Target: a PRD domain-containing protein from *Pectobacterium*; the sequence may be one domain of it: MVNRLAEIVHYKLNKNIDVNAVDYLRFINHLRYFAERVIARKIAPGHADNFYQELLTHYPDAMAISWAIRDYVQEKYHVALPKEELTWLTIHISRLATSQTP

Starting binder, a nanobody numbered sequentially along the chain: QVQLVETGGGLVQAGGSLRLSCATSGFTFDDSITGWYRQAPGKERELVASILGGRFIYYADSVKGRFTISRDNAKNTISLEMNSLKPDDTAVYYCNIKRRGPGITENWGQGTQVTVSS

This is the structural model for those sequences.
Amino acid sequence: MVNRLAEIVHYKLNKNIDVNAVDYLRFINHLRYFAERVIARKIAPGHADNFYQELLTHYPDAMAISWAIRDYVQEKYHVALPKEELTWLTIHISRLATSQTP
Amino acid sequence: QVQLVETGGGLVQAGGSLRLSCATSGFTFDDSITGWYRQAPGKERELVASILGGRFIYYADSVKGRFTISRDNAKNTISLEMNSLKPDDTAVYYCNIKRRGPGITENWGQGTQVTVSS
Repeated sequence: MVNRLAEIVHYKLNKNIDVNAVDYLRFINHLRYFAERVIARKIAPGHADNFYQELLTHYPDAMAISWAIRDYVQEKYHVALPKEELTWLTIHISRLATSQTP
Repeated sequence: QVQLVETGGGLVQAGGSLRLSCATSGFTFDDSITGWYRQAPGKERELVASILGGRFIYYADSVKGRFTISRDNAKNTISLEMNSLKPDDTAVYYCNIKRRGPGITENWGQGTQVTVSS
């Protein structure tokens, strides 16, 4: 799961990604915990739902990549992703997209 | 170990101002939701303001325009500037951190009393 999700992000960002950067290591660690939650059926909404619209407004391209992950996980693992998970995925993807700028 | 220590509570007249501070340690803001909750006697604890990943800010409708949440990464503090205080703002205010790991790890401070007199 993790390698496939990382490939989706790498392909859709269409950028050179520094796989030794802190932001990439944090992203991969997030994907590992995300994958564990999907397998364990522990996906749930939460307080990050409150930030979904603001992230969509500020990082629409990163959110679109998160939607691609949502669609993949729904198709292959039959798990629906709430706004909580999309919000966290988009935070991590937006960091990769901006490199060293917040 | 994540540690949270609130300061700045007290008694203030309606229309007054207070600044709450939450000292944090053992944690980075980038992978967390940090914020302030409050609980009045006999009521449920409610979210007041929060910061997601150190970048995005949310306010409850009841405090928009009056309260300002901020953080100082150099000092590892989260602050709540409270202006135009009303008696309805009287509560214990709690600092909170949520992390996204294998599950959600949550830490609370002990709380600081804010009392707004009419």

Nobody measured binding here: both the structures and the effects described are a prediction model's output.

### Variant 1: isoleucine 33 to alanine

The starting nanobody was the first parent sequence. In its CDR1, Ile33 packed against the target's His47, Ala48 and Trp88. The mutation cut this side chain down to a single methyl group.

With alanine introduced, binding to the target was predicted to stay about the same, and the parent sequence was kept. Ala33 still touched Trp88 but lost His47 and Ala48. Elsewhere, the binder's Leu47 and Ser50 gained contact with the target's Phe51, which may have offset the loss.

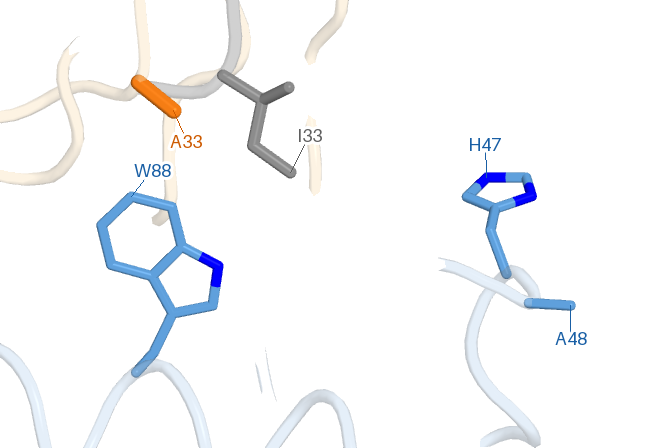
Isoleucine 33 to alanine, with the old side chain in gray, the new one in orange and the target's His47, Ala48 and Trp88 in blue. Throughout, dashed lines are the polar contacts of just the one model drawn; only those that persist from model to model count as bonds in the text.

### Variant 2: phenylalanine 56 to aspartate

Phe56, in CDR2, lay against the target's Phe51, Glu54, Leu55, His58 and Tyr59. The mutation replaced its aromatic ring with a short, negatively charged side chain.

The predicted consequence for binding was impairment, so the parent sequence stood. The model did not place Asp56 confidently, so no new contacts can be read. A likely reason is the loss of the ring's broad nonpolar surface.

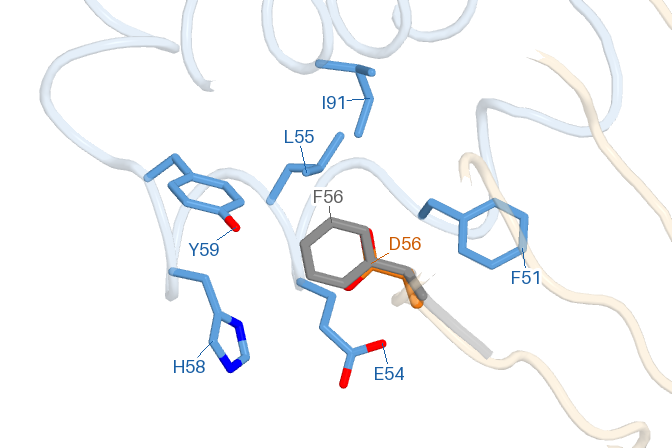
Phenylalanine 56 to aspartate, laid onto the earlier design's pose, with the target's Phe51, Glu54, Leu55, His58, Tyr59 and Ile91.

### Variant 3: isoleucine 33 to valine

The parent sequence still carried Ile33, in contact with the target's His47, Ala48 and Trp88. Valine is also branched and nonpolar, but one carbon smaller.

Predicted affinity for the target after this mutation was reduced, and isoleucine was retained. Val33 had no reliable placement. Size alone does not explain the result, since the still smaller alanine was tolerated.

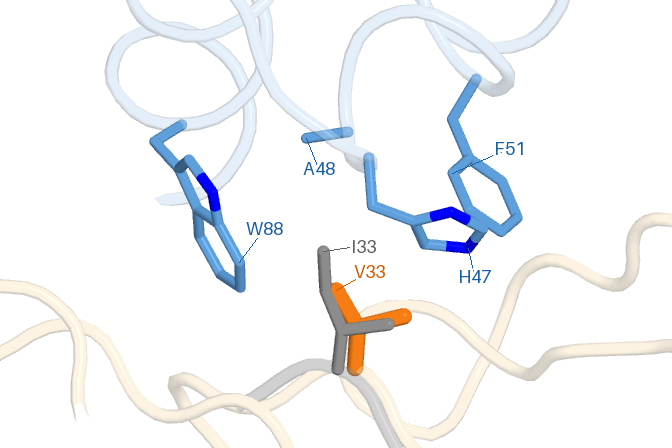
Isoleucine 33 to valine, with the target's His47, Ala48, Phe51 and Trp88.

### Variant 4: isoleucine 33 to arginine

At the same CDR1 position, against the same three target residues, the mutation introduced a long, positively charged side chain.

For arginine 33, predicted binding to the target was lower, and the parent sequence was unchanged. The model gave no trustworthy position for the new side chain. Arginine's charge was probably a poor match for a spot where the parent made nonpolar contact with Trp88, although the valine result shows that being nonpolar is not enough here.

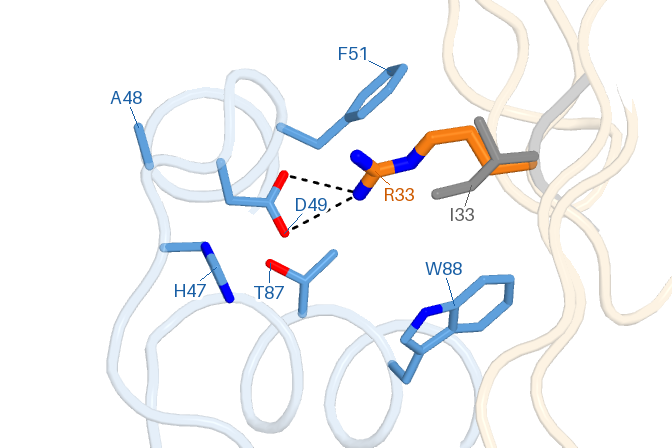
Isoleucine 33 to arginine, with the target's His47, Ala48, Asp49, Phe51, Thr87 and Trp88.

### Variant 5: isoleucine 33 to valine and glycine 53 to glutamine

Two mutations came together. Ile33 made the CDR1 contacts already described; Gly53, in CDR2, had only marginal contact with the target's Arg95. Glutamine added a longer, polar side chain there.

With both introduced, binding was predicted to weaken, and neither was carried forward. Neither new residue was placed with confidence. Valine 33 alone had also been predicted to weaken binding, so the pair gives no evidence that glutamine 53 was harmful.

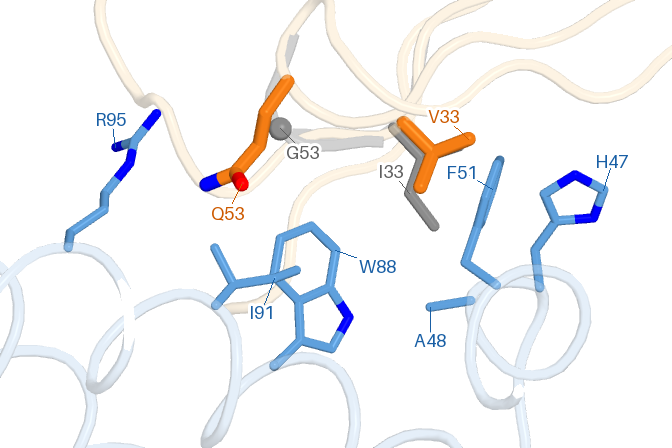
Isoleucine 33 to valine with glycine 53 to glutamine, and the target's His47, Ala48, Phe51, Trp88, Ile91 and Arg95.

### Variant 6: proline 102 to leucine

Pro102, in CDR3, packed against the target's Tyr33. The mutation exchanged a rigid ring for a flexible nonpolar chain.

The predicted result was no net effect on binding, and proline stayed in the parent sequence. Leu102 kept Tyr33 and added contact with the target's Glu36. In CDR1, Asp31 gained a hydrogen bond to the target's His30, while Asp30 lost its backbone hydrogen bond to Arg95. Both side chains are nonpolar, which probably explains why Tyr33 accepted either.

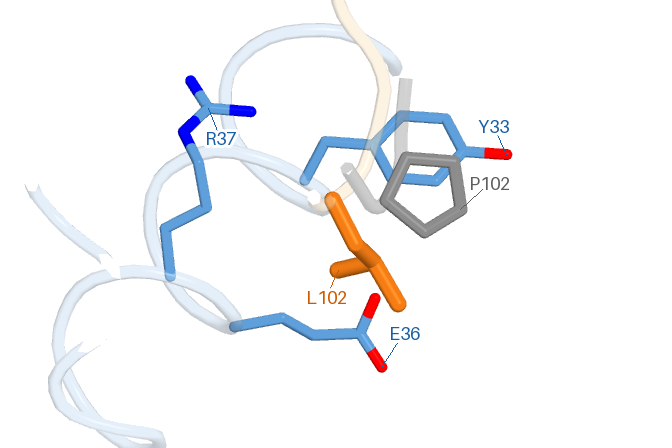
Proline 102 to leucine, with the target's Tyr33, Glu36 and Arg37.

### Variant 7: aspartate 30 to leucine

Asp30, in CDR1, reached the target's Arg95 through a backbone hydrogen bond. The mutation removed its negative charge and put a nonpolar side chain in its place.

Predicted affinity was unchanged, and aspartate was kept. Leu30 lost the hydrogen bond and only grazed Arg26 and Arg95. The original bond did not involve the aspartate side chain, which may be why losing its charge cost little.

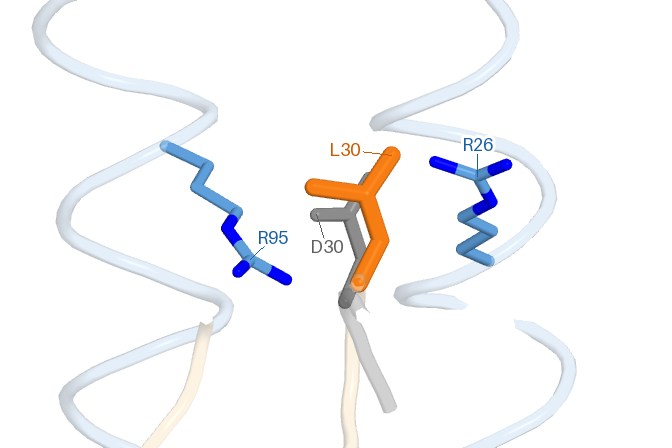
Aspartate 30 to leucine, with the target's Arg26 and Arg95.

### Variant 8: glycine 53 to glutamine

Here the CDR2 mutation was tried alone. Gly53 had only slight contact with the target's Arg95.

For glutamine 53, predicted binding held steady, and the parent sequence remained in place. The new side chain made faint contacts with Tyr59, Ile91, Ser94 and Arg95. Meanwhile Ile33 lost His47 and Leu52 lost Trp88. Light new contacts set against losses nearby fit a neutral prediction.

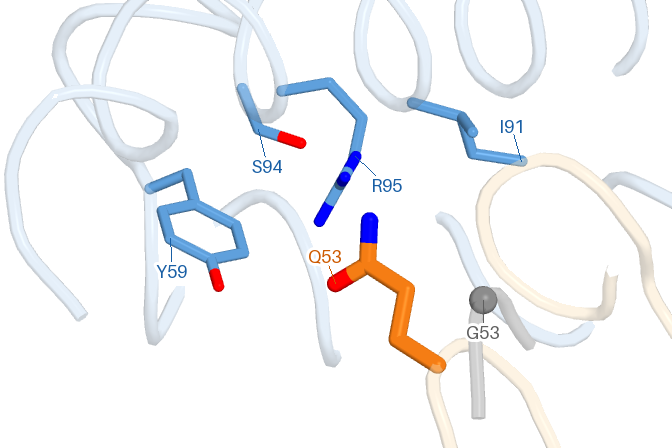
Glycine 53 to glutamine, with the old binder laid onto the new pose and the target's Tyr59, Ile91, Ser94 and Arg95.

### Variant 9: aspartate 30 to threonine

Asp30 again started with its backbone hydrogen bond to the target's Arg95. Threonine is similar in size and polar, but uncharged.

With threonine introduced, binding was predicted to stay about the same, and aspartate was retained. Thr30 only brushed Arg26 and Arg95, but Gly53's backbone now formed a hydrogen bond to Arg95. That replacement bond may have balanced the one lost.

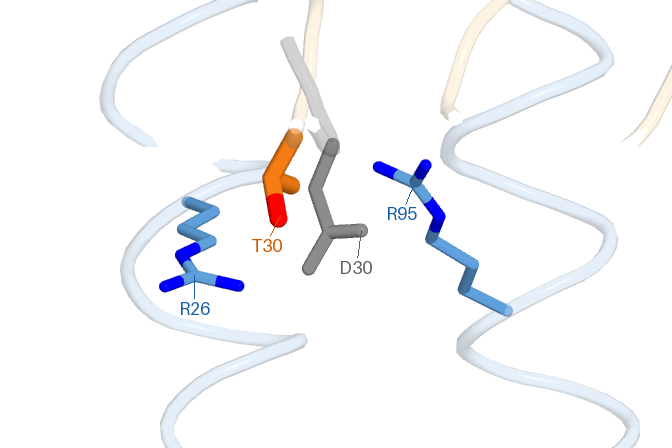
Aspartate 30 to threonine, with the target's Arg26 and Arg95.

### Variant 10: glycine 53 to tyrosine

The mutation put a large aromatic side chain in CDR2 where Gly53 had barely met the target's Arg95.

The predicted effect on binding was impairment, and glycine stayed. Tyr53 had no dependable placement, so the contacts offer no explanation. Its bulk may have been hard to fit, since the slimmer glutamine was tolerated.

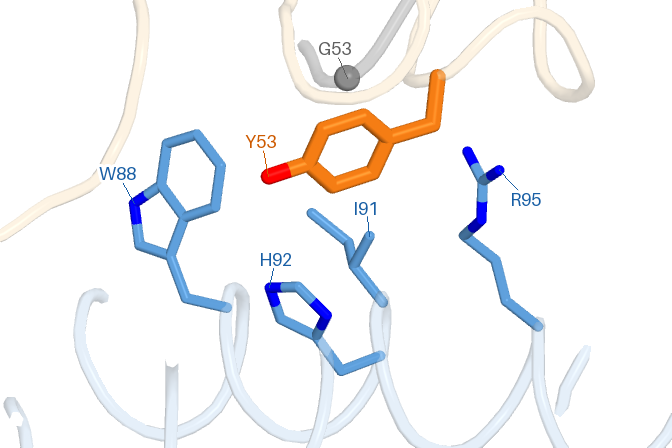
Glycine 53 to tyrosine, with the target's Trp88, Ile91, His92 and Arg95.

### Variant 11: arginine 100 to tyrosine

Arg100, in CDR3, formed salt bridges with the target's Glu84 and Glu85 and packed on Trp88. It also sat close to Arg37, which carries the same positive charge. Tyrosine gave up the charge for an aromatic ring.

Predicted affinity improved, and this variant became the new parent sequence. Tyr100 packed on Glu84 and Trp88. Relief from the like charge of Arg37, with contact to Trp88 retained, probably outweighed the lost salt bridges.

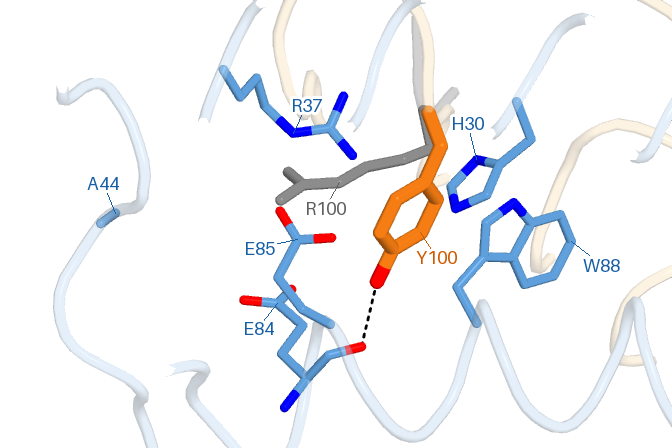
Arginine 100 to tyrosine, with the target's His30, Arg37, Ala44, Glu84, Glu85 and Trp88.

### Variant 12: leucine 52 to tyrosine

In the new parent sequence, Leu52 of CDR2 packed on the target's Phe51 and Ile91. The mutation introduced a larger, aromatic side chain.

For tyrosine 52, predicted binding was higher, and the mutation was carried forward alongside Tyr100. Tyr52 kept both contacts and added Trp88 and Arg95. Its ring probably covered more of this largely nonpolar surface than leucine could.

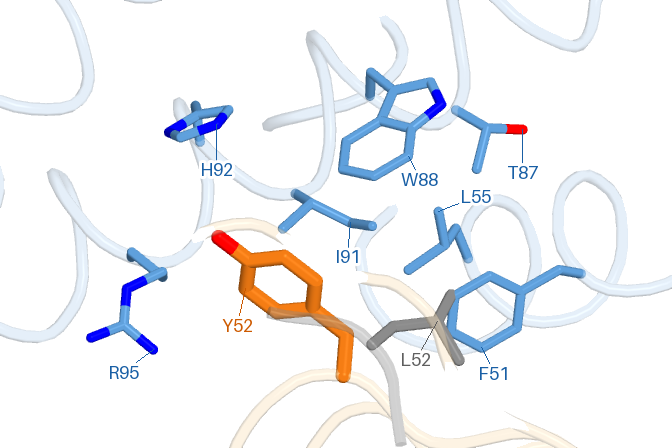
Leucine 52 to tyrosine, with the target's Phe51, Leu55, Thr87, Trp88, Ile91, His92 and Arg95.

### Variant 13: aspartate 30 to valine and isoleucine 104 to phenylalanine

In this parent sequence, Asp30 formed a salt bridge with the target's Arg26, and Ile104, in CDR3, packed on Glu84. Both were changed at once.

With the pair introduced, binding was predicted to weaken, so neither was adopted. Val30 and Phe104 made only feeble contacts, and Lys98 lost its salt bridges to the target's Asp49 and Glu84. Lost charge pairing is a plausible cause, but the two mutations cannot be separated.

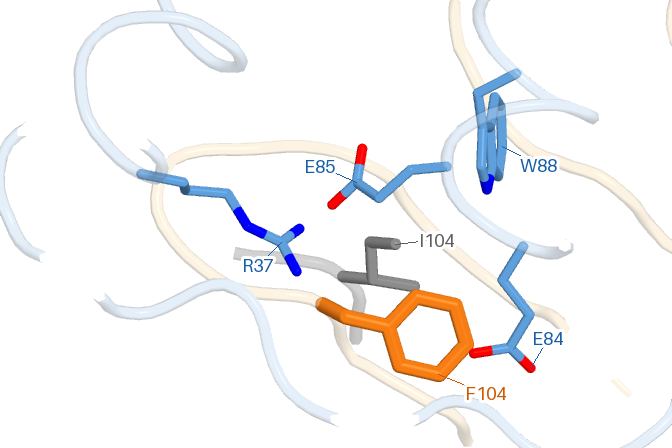
Isoleucine 104 to phenylalanine, with the target's Arg37, Glu84, Glu85 and Trp88.

### Variant 14: isoleucine 33 to alanine and glycine 53 to leucine

Ile33 now packed on the target's Phe51, Trp88 and Ile91, while Gly53 had no steady contact. One mutation trimmed CDR1; the other added a nonpolar side chain in CDR2.

The predicted consequence was enhancement, and the pair entered the parent sequence. Ala33 kept only Trp88, whereas Leu53 packed on Ile91, His92 and Arg95. Leucine's added nonpolar contact may account for the gain, but it was never tested alone.

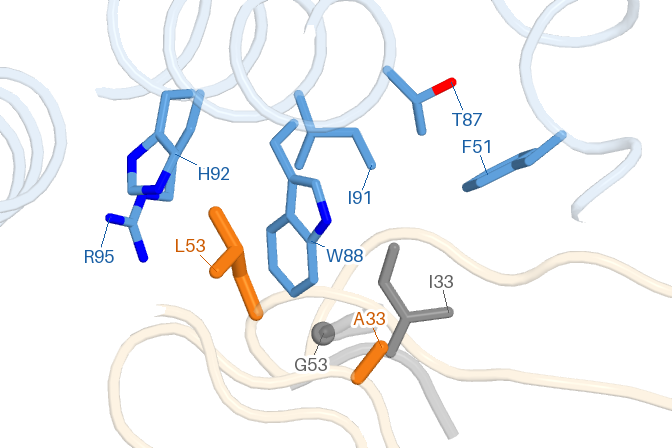
Isoleucine 33 to alanine with glycine 53 to leucine, and the target's Phe51, Thr87, Trp88, Ile91, His92 and Arg95.

### Variant 15: tyrosine 52 to isoleucine

Tyr52 packed on the target's Phe51, Thr87, Trp88 and Ile91. Isoleucine kept a nonpolar side chain but removed the ring.

Predicted affinity was greatly reduced, and tyrosine was kept. Ile52 could not be placed confidently. The loss of aromatic surface is the likeliest reason.

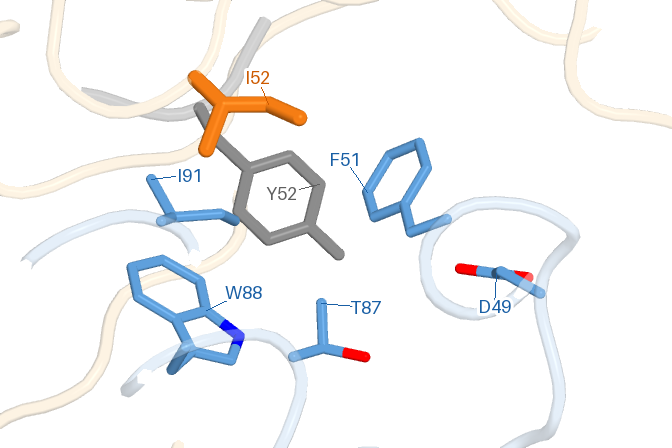
Tyrosine 52 to isoleucine, with the target's Asp49, Phe51, Thr87, Trp88 and Ile91.

### Variant 16: phenylalanine 56 to leucine

Phe56 now packed on the target's Phe51, Tyr59, Ile91, Ser94 and Arg95. Leucine was nonpolar too, but smaller and not aromatic.

For leucine 56, predicted binding was far lower, and phenylalanine remained. Leu56 held only Phe51 and Ile91, and Tyr100 lost Tyr33 and its hydrogen bond to Arg37. Leucine probably could not span the area that the ring had covered.

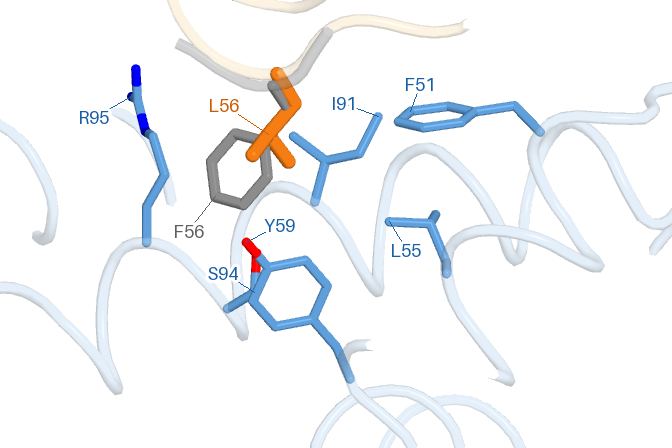
Phenylalanine 56 to leucine, with the target's Phe51, Leu55, Tyr59, Ile91, Ser94 and Arg95.

### The final design

The best design was the parent sequence from variant 14, carrying Ala33, Tyr52, Leu53 and Tyr100. Its binding was predicted to be far better than the starting nanobody's, though confidence in the modelled interface was only moderate.

Final binder: QVQLVETGGGLVQAGGSLRLSCATSGFTFDDSATGWYRQAPGKERELVASIYLGRFIYYADSVKGRFTISRDNAKNTISLEMNSLKPDDTAVYYCNIKRYGPGITENWGQGTQVTVSS

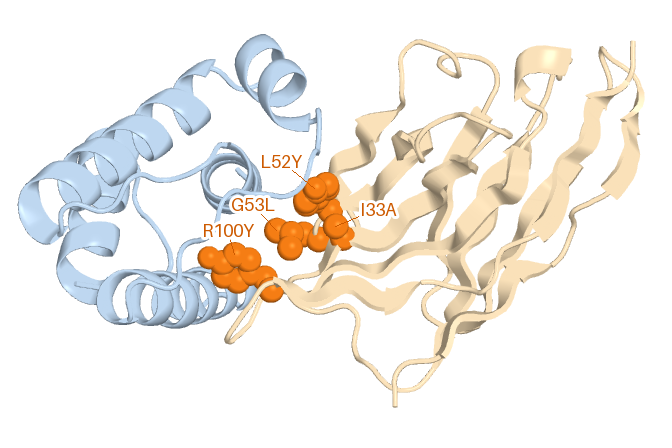
The whole final complex, with the target in pale blue, the binder in pale orange and the side chains that differ from the start as orange spheres.

### What this target wants from a binder

The predictions favor aromatic side chains at three binder positions: 52 and 56, against the target's Phe51 and Ile91, and 100, beside Trp88 and Arg37. At 56, neither a charged nor a smaller nonpolar replacement served; at 100, only arginine and tyrosine were compared.

Position 33 favors a small alanine or the original isoleucine, not valine or arginine. At 53, leucine looks promising beside Ile91, but its support comes from a paired change; glutamine was neutral and tyrosine unfavorable. Position 102 accepted proline or leucine.

Position 30 was tolerant early on, but keeping aspartate near Arg26 is the cautious choice. Lys98, opposite Glu84, was never varied. Above all, the predictions advise against placing positive charge near Arg37 or giving up the rings at 52 and 56.